Engineer: The target is the stress-response A/B barrel domain of Arabidopsis thaliana DABB1: IGKITLLKLKENVMEEAKLEIMEVMKEKFEGIDQITVGENFSPGRSKDFSIGSISYFRDLGEIEAVDDQMKLQNDKIRDYVDDTIVVEF

The starting minibinder is: SERERQLRRARELLREIERDAERFAGSLPPADRAEMLRFRDLARDIVESATEEDAELVLEMMRGARERALAVIKGGGASSRGARIRLNQ

Modelled complex:
Amino acid sequence: IGKITLLKLKENVMEEAKLEIMEVMKEKFEGIDQITVGENFSPGRSKDFSIGSISYFRDLGEIEAVDDQMKLQNDKIRDYVDDTIVVEF
Amino acid sequence: SERERQLRRARELLREIERDAERFAGSLPPADRAEMLRFRDLARDIVESATEEDAELVLEMMRGARERALAVIKGGGASSRGARIRLNQ
Repeated sequence: IGKITLLKLKENVMEEAKLEIMEVMKEKFEGIDQITVGENFSPGRSKDFSIGSISYFRDLGEIEAVDDQMKLQNDKIRDYVDDTIVVEF
Repeated sequence: SERERQLRRARELLREIERDAERFAGSLPPADRAEMLRFRDLARDIVESATEEDAELVLEMMRGARERALAVIKGGGASSRGARIRLNQ
């Protein structure tokens, strides 16, 4: 089970805050097997979505626990985030 | 270089996703077709925006995107999860 996340940061977010957000996103919690987080240096349509990640989850049996942990992660960063694209697979 | 190889592989995955969409989207129920096409568009945006600096992240995202596209085609209905693209609430 996998998840792709793209974040659009607010205009006033400084590089230090961006790095801090990326460290928060690298935080492992129960149910995650693997996570990769990186900067999106892309020109074009996705240039505004400057942070990307992909994570893999162990199984569906702990969906509520995974959802709660991801909600807490989102709470930590949402003040810096203008928009989010999420694809789950 | 490794980064160039990763980007080349990511572009190959995009072409596979695009080919599968061309071959199968017309035979999918409307909701599934719409989801497959949105996922193809996201995958295309990721690859078109990619640089060597984010090659590893892009490749991992494209592997996930390919896996999801196959699941939508229904042959891979063993995955019980649908791809979802969400805006930040």

Analyst: Every structure and binding verdict here is computed, not measured.

Engineer: What do E to K at position 67 and S to P at position 80 do for the binder?

Analyst: Predicted affinity is about the same, so the start remains the baseline. The substitutions sit in helix 3 and a loop, respectively, but neither design docks reliably enough to interpret contacts.

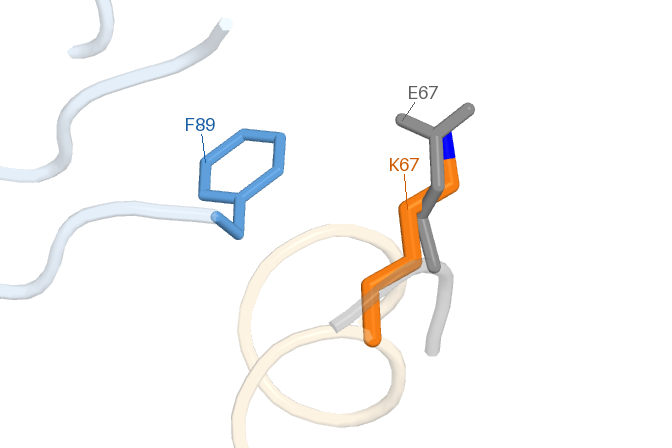
E to K at position 67 near target F89, with the old side chain gray, the new one orange and the target blue. In every panel, a dashed line is a polar contact in that particular model; the description keeps to bonds found in a majority of the models.

Engineer: What about F to I at position 39, S to L at position 49 and A to N at position 83?

Analyst: Together they are predicted to impair binding. The first two lie in helix 2 and the third in a loop. Placement remains uncertain, and none can be blamed individually.

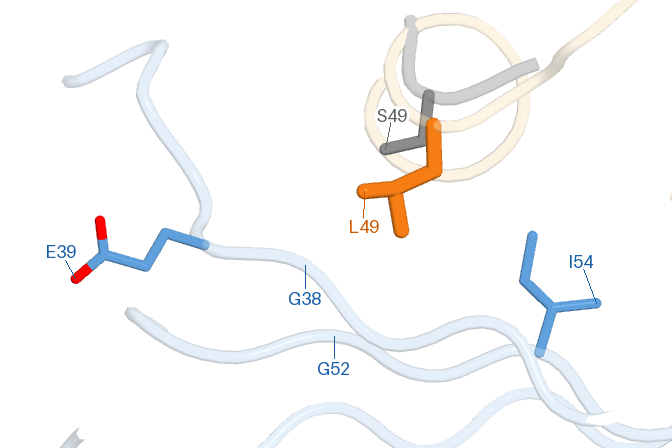
S to L at position 49 near target G38, E39, G52 and I54, with the old binder overlaid on the new pose.

Engineer: And L to F at position 87?

Analyst: It is predicted to be harmless but brings no gain, so the baseline stays. This loop residue becomes aromatic without settling how the binder docks.

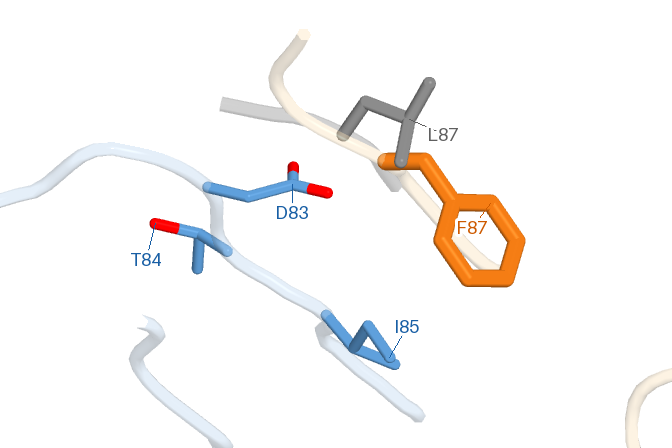
L to F at position 87 near target D83, T84 and I85.

Engineer: How does D to F at position 54 fare?

Analyst: Predicted affinity falls. A charged loop residue gives way to a bulky hydrophobic ring, but no dependable contacts explain the result.

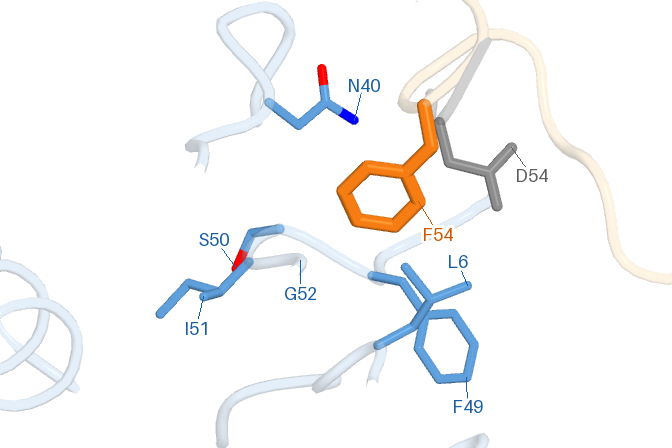
D to F at position 54 near target L6, N40 and F49, with the old binder overlaid.

Engineer: What about E to Q at position 60 with S to P at position 80?

Analyst: The pair is predicted to be harmful. It removes a charge from helix 3 and stiffens a loop, though uncertain docking leaves the cause open.

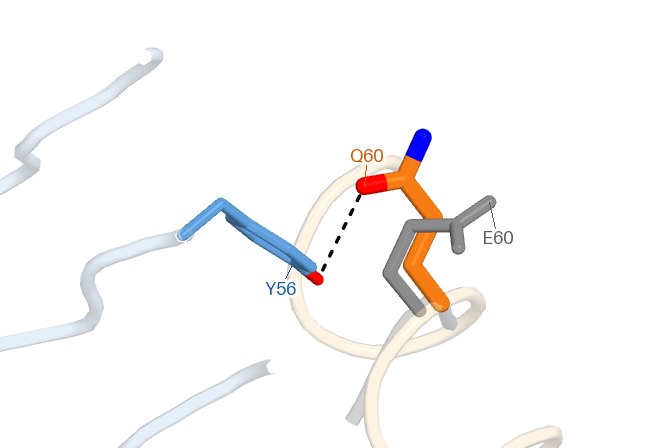
E to Q at position 60 near target Y56, with the old binder overlaid.

Engineer: And R to Y at position 84?

Analyst: This is predicted to impair binding. The loop trades a positive charge for an aromatic ring, again with no trustworthy placement to show why that matters.

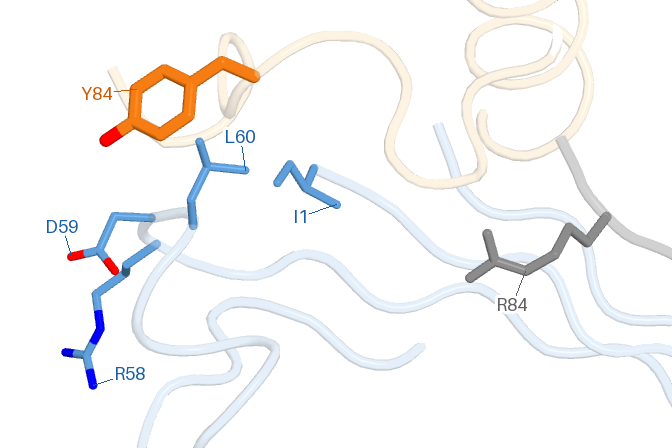
R to Y at position 84 near target I1, R58, D59 and L60, with the old binder overlaid.

Engineer: What happens with D to N at position 54, S to P at position 80 and L to F at position 87?

Analyst: Predicted affinity rises, and this design becomes the baseline. The binder now docks credibly, with its N54 hydrogen-bonding to the backbone of target N40, while its P80 and F87 make no consistent contact. Asparagine can donate a hydrogen bond where aspartate cannot, which may help, but no design isolates that substitution.

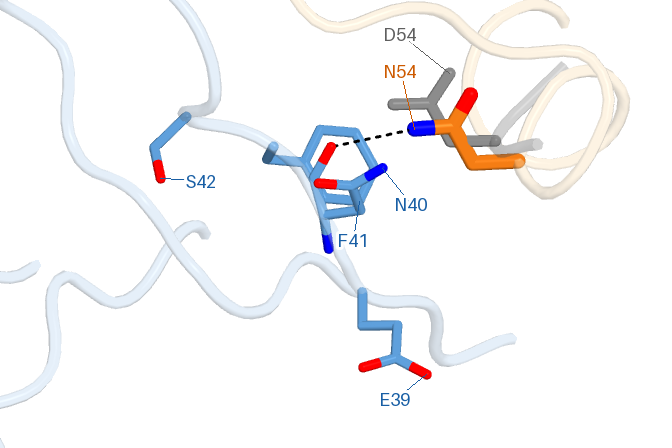
D to N at position 54 near target E39, N40, F41 and S42.

Engineer: What does L to D at position 57 do?

Analyst: It is predicted to be harmful and is dropped. The helix 3 leucine rests against target T36, G38, F41, G52, S53 and I54, and with aspartate the docking becomes unreliable. Burying a charge on this largely nonpolar patch is probably costly.

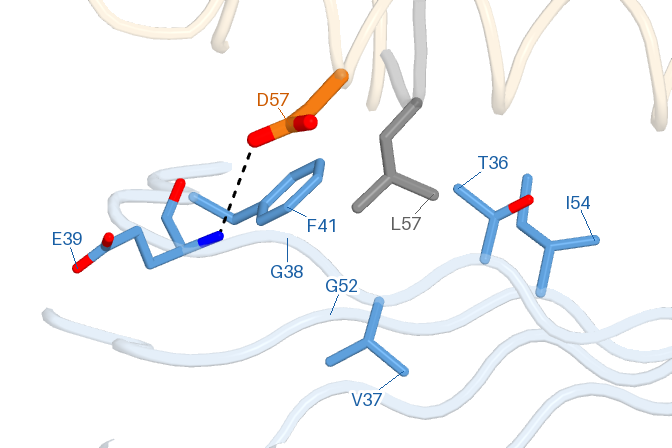
L to D at position 57 near target T36, G38, F41 and I54.

Engineer: And G to L at position 64?

Analyst: Predicted affinity hardly moves, so glycine stays. In helix 3, glycine only grazes target F89, whereas leucine reaches target I4, I54 and F89. The contacts don't explain why the added packing brings no benefit.

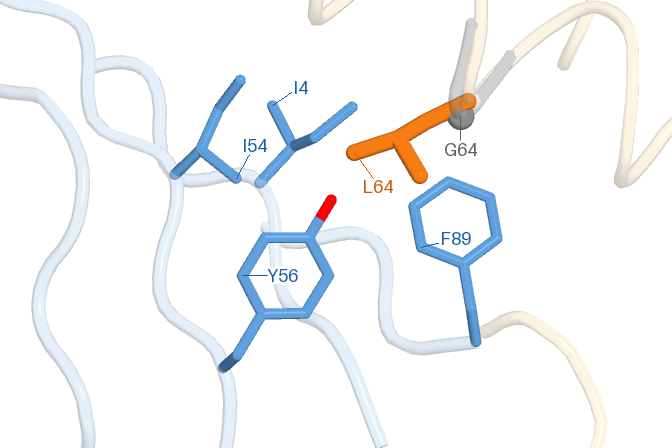
G to L at position 64 near target I4, I54, Y56 and F89.

Engineer: What about E to K at position 67 alone?

Analyst: It is predicted to improve binding and joins the baseline. Glutamate scarcely meets target F89, while lysine lies against it, plausibly through its long hydrocarbon stem. The earlier pairing with proline showed no gain, so the benefit seems to depend on the surrounding sequence.

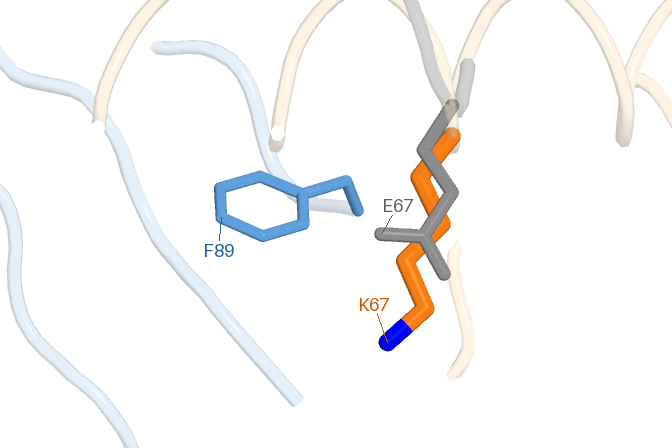
E to K at position 67 near target F89.

Engineer: How does A to L at position 65 fare?

Analyst: Predicted affinity rises, and the leucine is kept. Alanine in helix 3 only brushes target I4, but leucine packs against target I4 and V87, probably filling space over these hydrophobic strand residues. Elsewhere, binder D45 gains a salt bridge to target R45, and binder R68 a hydrogen bond to the backbone of target E88.

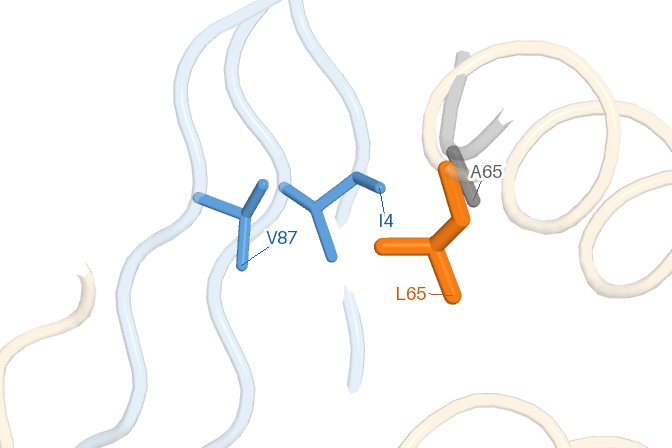
A to L at position 65 near target I4 and V87.

Engineer: And F to L at position 39 with E to Q at position 60?

Analyst: The pair is predicted to be slightly helpful, and both carry forward. Binder L39 has less contact with target V87 than the phenylalanine had. Binder Q60 still lies against target I54 but, in this model, lacks glutamate's hydrogen bond to target Y56. These losses don't explain the gain, and neither substitution can take sole credit.

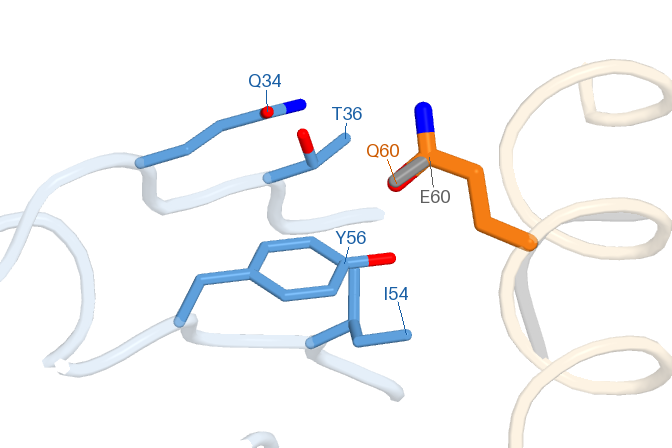
E to Q at position 60 near target Q34, T36, I54 and Y56.

Engineer: What about N to K at position 54?

Analyst: Predicted binding is essentially unchanged, so asparagine stays. It now only skims target E39, N40 and F41, while lysine hydrogen-bonds to the backbone of E39 and N40 and leans on F41. Binder I46 and S49 lose contacts, which may offset that.

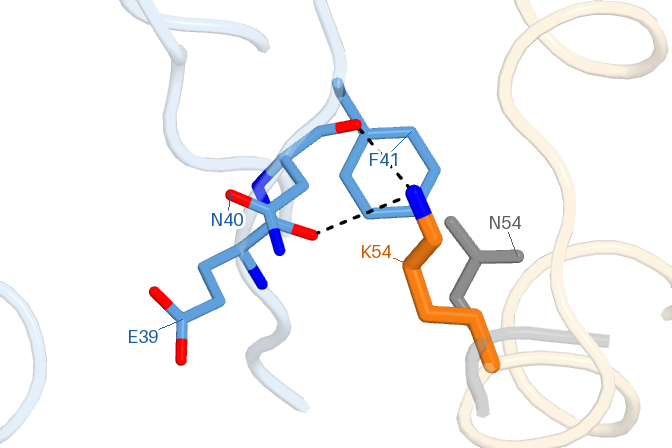
N to K at position 54 near target E39, N40 and F41.

Engineer: What comes of L to V at position 57, L to I at position 65 and S to P at position 79?

Analyst: Predicted affinity falls, and none is kept. Valine retains target T36 and F41 but loses G38 and I54, and isoleucine retains target I4 but loses V87. In the loop, proline gives up serine's hydrogen bond to target E88. The beta-branched side chains may fit less well than leucine, but the effects cannot be separated.

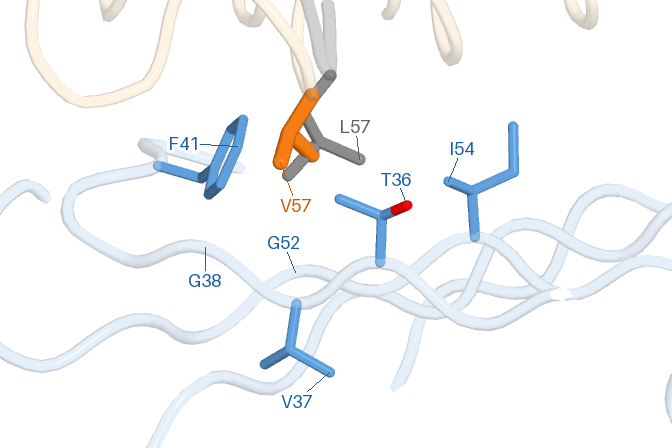
L to V at position 57 near target T36, G38, F41 and I54.

Engineer: And D to V at position 45?

Analyst: It is predicted to be harmless, with no gain, so the baseline stands. Both side chains in helix 2 touch target P43, but valine loses the hydrogen bond to the backbone of target G44, and the binder shifts. That bond appears dispensable.

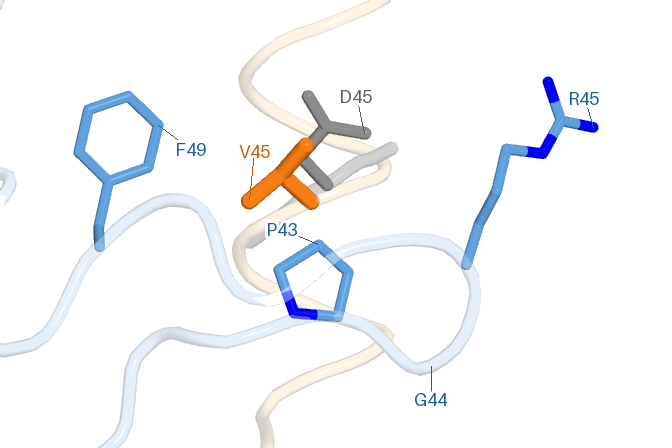
D to V at position 45 near target P43, G44, R45 and F49.

Engineer: What does A to R at position 83 do?

Analyst: It is predicted to improve binding slightly and enters the baseline. The loop alanine hardly reaches target E88, whereas arginine forms salt bridges with target D67 and E88. A long, positive side chain seems to suit this acidic patch.

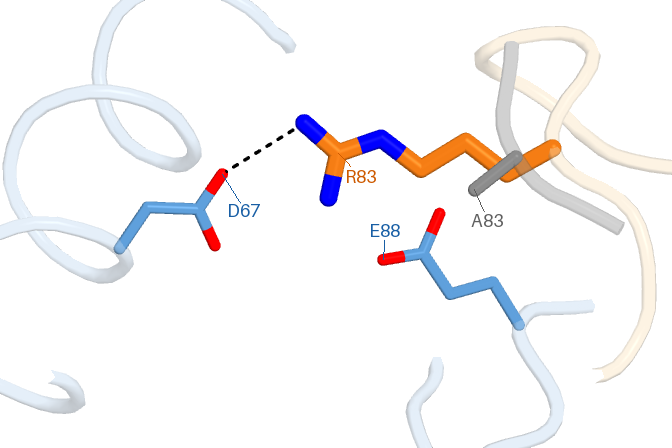
A to R at position 83 near target D67 and E88.

Engineer: How about Q to W at position 60?

Analyst: Predicted affinity falls, so glutamine stays. In the current baseline it touches target I54 and does hydrogen-bond to target Y56. Tryptophan keeps only the I54 contact, and the binder shifts, suggesting that the large ring is hard to accommodate.

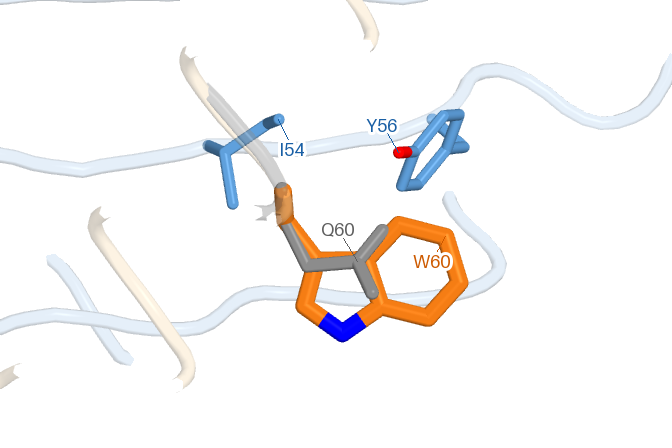
Q to W at position 60 near target I54 and Y56.

Engineer: And R to D at position 81?

Analyst: That is predicted to impair binding and is discarded. The loop arginine lies along target L60 and I63 and forms salt bridges with target D67 and E88. Aspartate holds no lasting contact, probably because it is short and repelled by those acids.

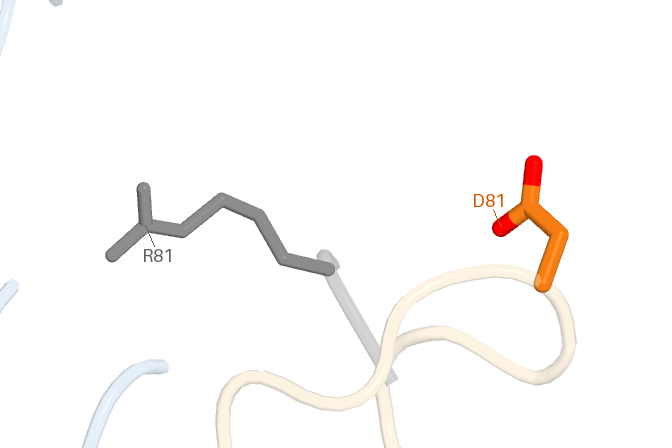
R to D at position 81, with the old binder overlaid and no target residue close enough to draw.

Engineer: What about F to I at position 87?

Analyst: Predicted affinity stays level, and phenylalanine remains. Either loop side chain packs against target I85, so the contact appears not to need an aromatic ring.

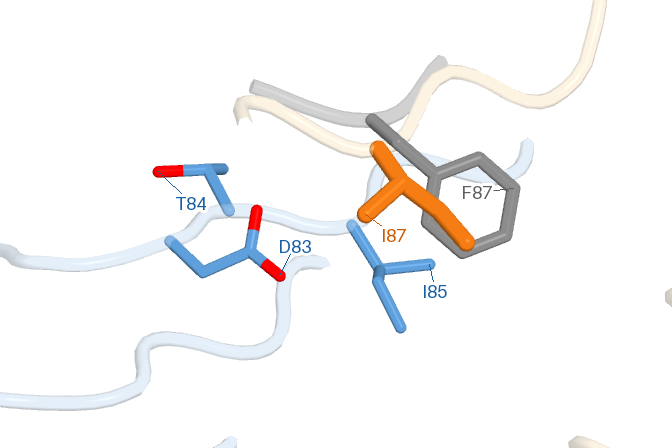
F to I at position 87 near target D83, T84 and I85.

Engineer: Which design comes out best overall?

Analyst: The one carrying L39, N54, Q60, L65, K67, P80, R83 and F87. It is predicted to bind far better than the start, with moderate confidence in the interface: SERERQLRRARELLREIERDAERFAGSLPPADRAEMLRLRDLARDIVESATEENAELVLQMMRGLRKRALAVIKGGGASPRGRRIRFNQ

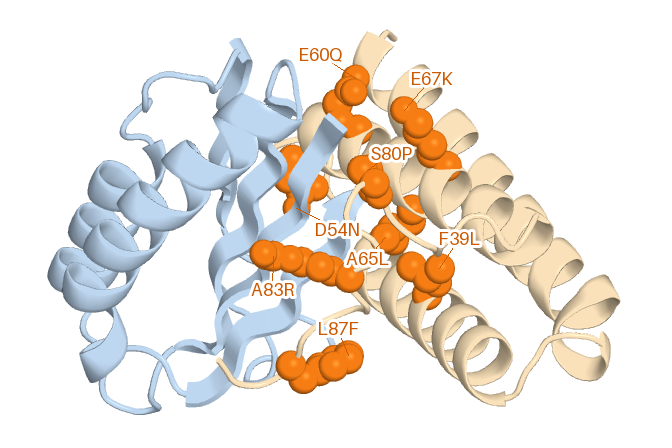
The final complex, with the target pale blue, the binder pale orange and side chains that differ from the start as orange spheres.

Engineer: What does this target want from a binder?

Analyst: The predictions favor hydrophobic side chains from helix 3, with binder L57, M61 and L65 covering target I4, F41, I54 and V87. Leucine suits positions 57 and 65, lysine at 67 suits target F89, and glutamine at 60 fits beside target I54 and Y56. From helix 2, binder L42 and I46 cover target L6, although they, like M61, are never varied.

In the binder's tail, the predictions favor arginines at 81 and, more modestly, 83, facing target D67 and E88. Either phenylalanine or isoleucine serves at 87, while binder R86 and N88 pair backbone to backbone with target V86 and T84.

They disfavor aspartate at binder positions 57 and 81, tryptophan at 60 and, in the starting sequence, phenylalanine at 54 or tyrosine at 84. Extra contact alone, as with leucine at 64 or lysine at 54, need not raise predicted affinity.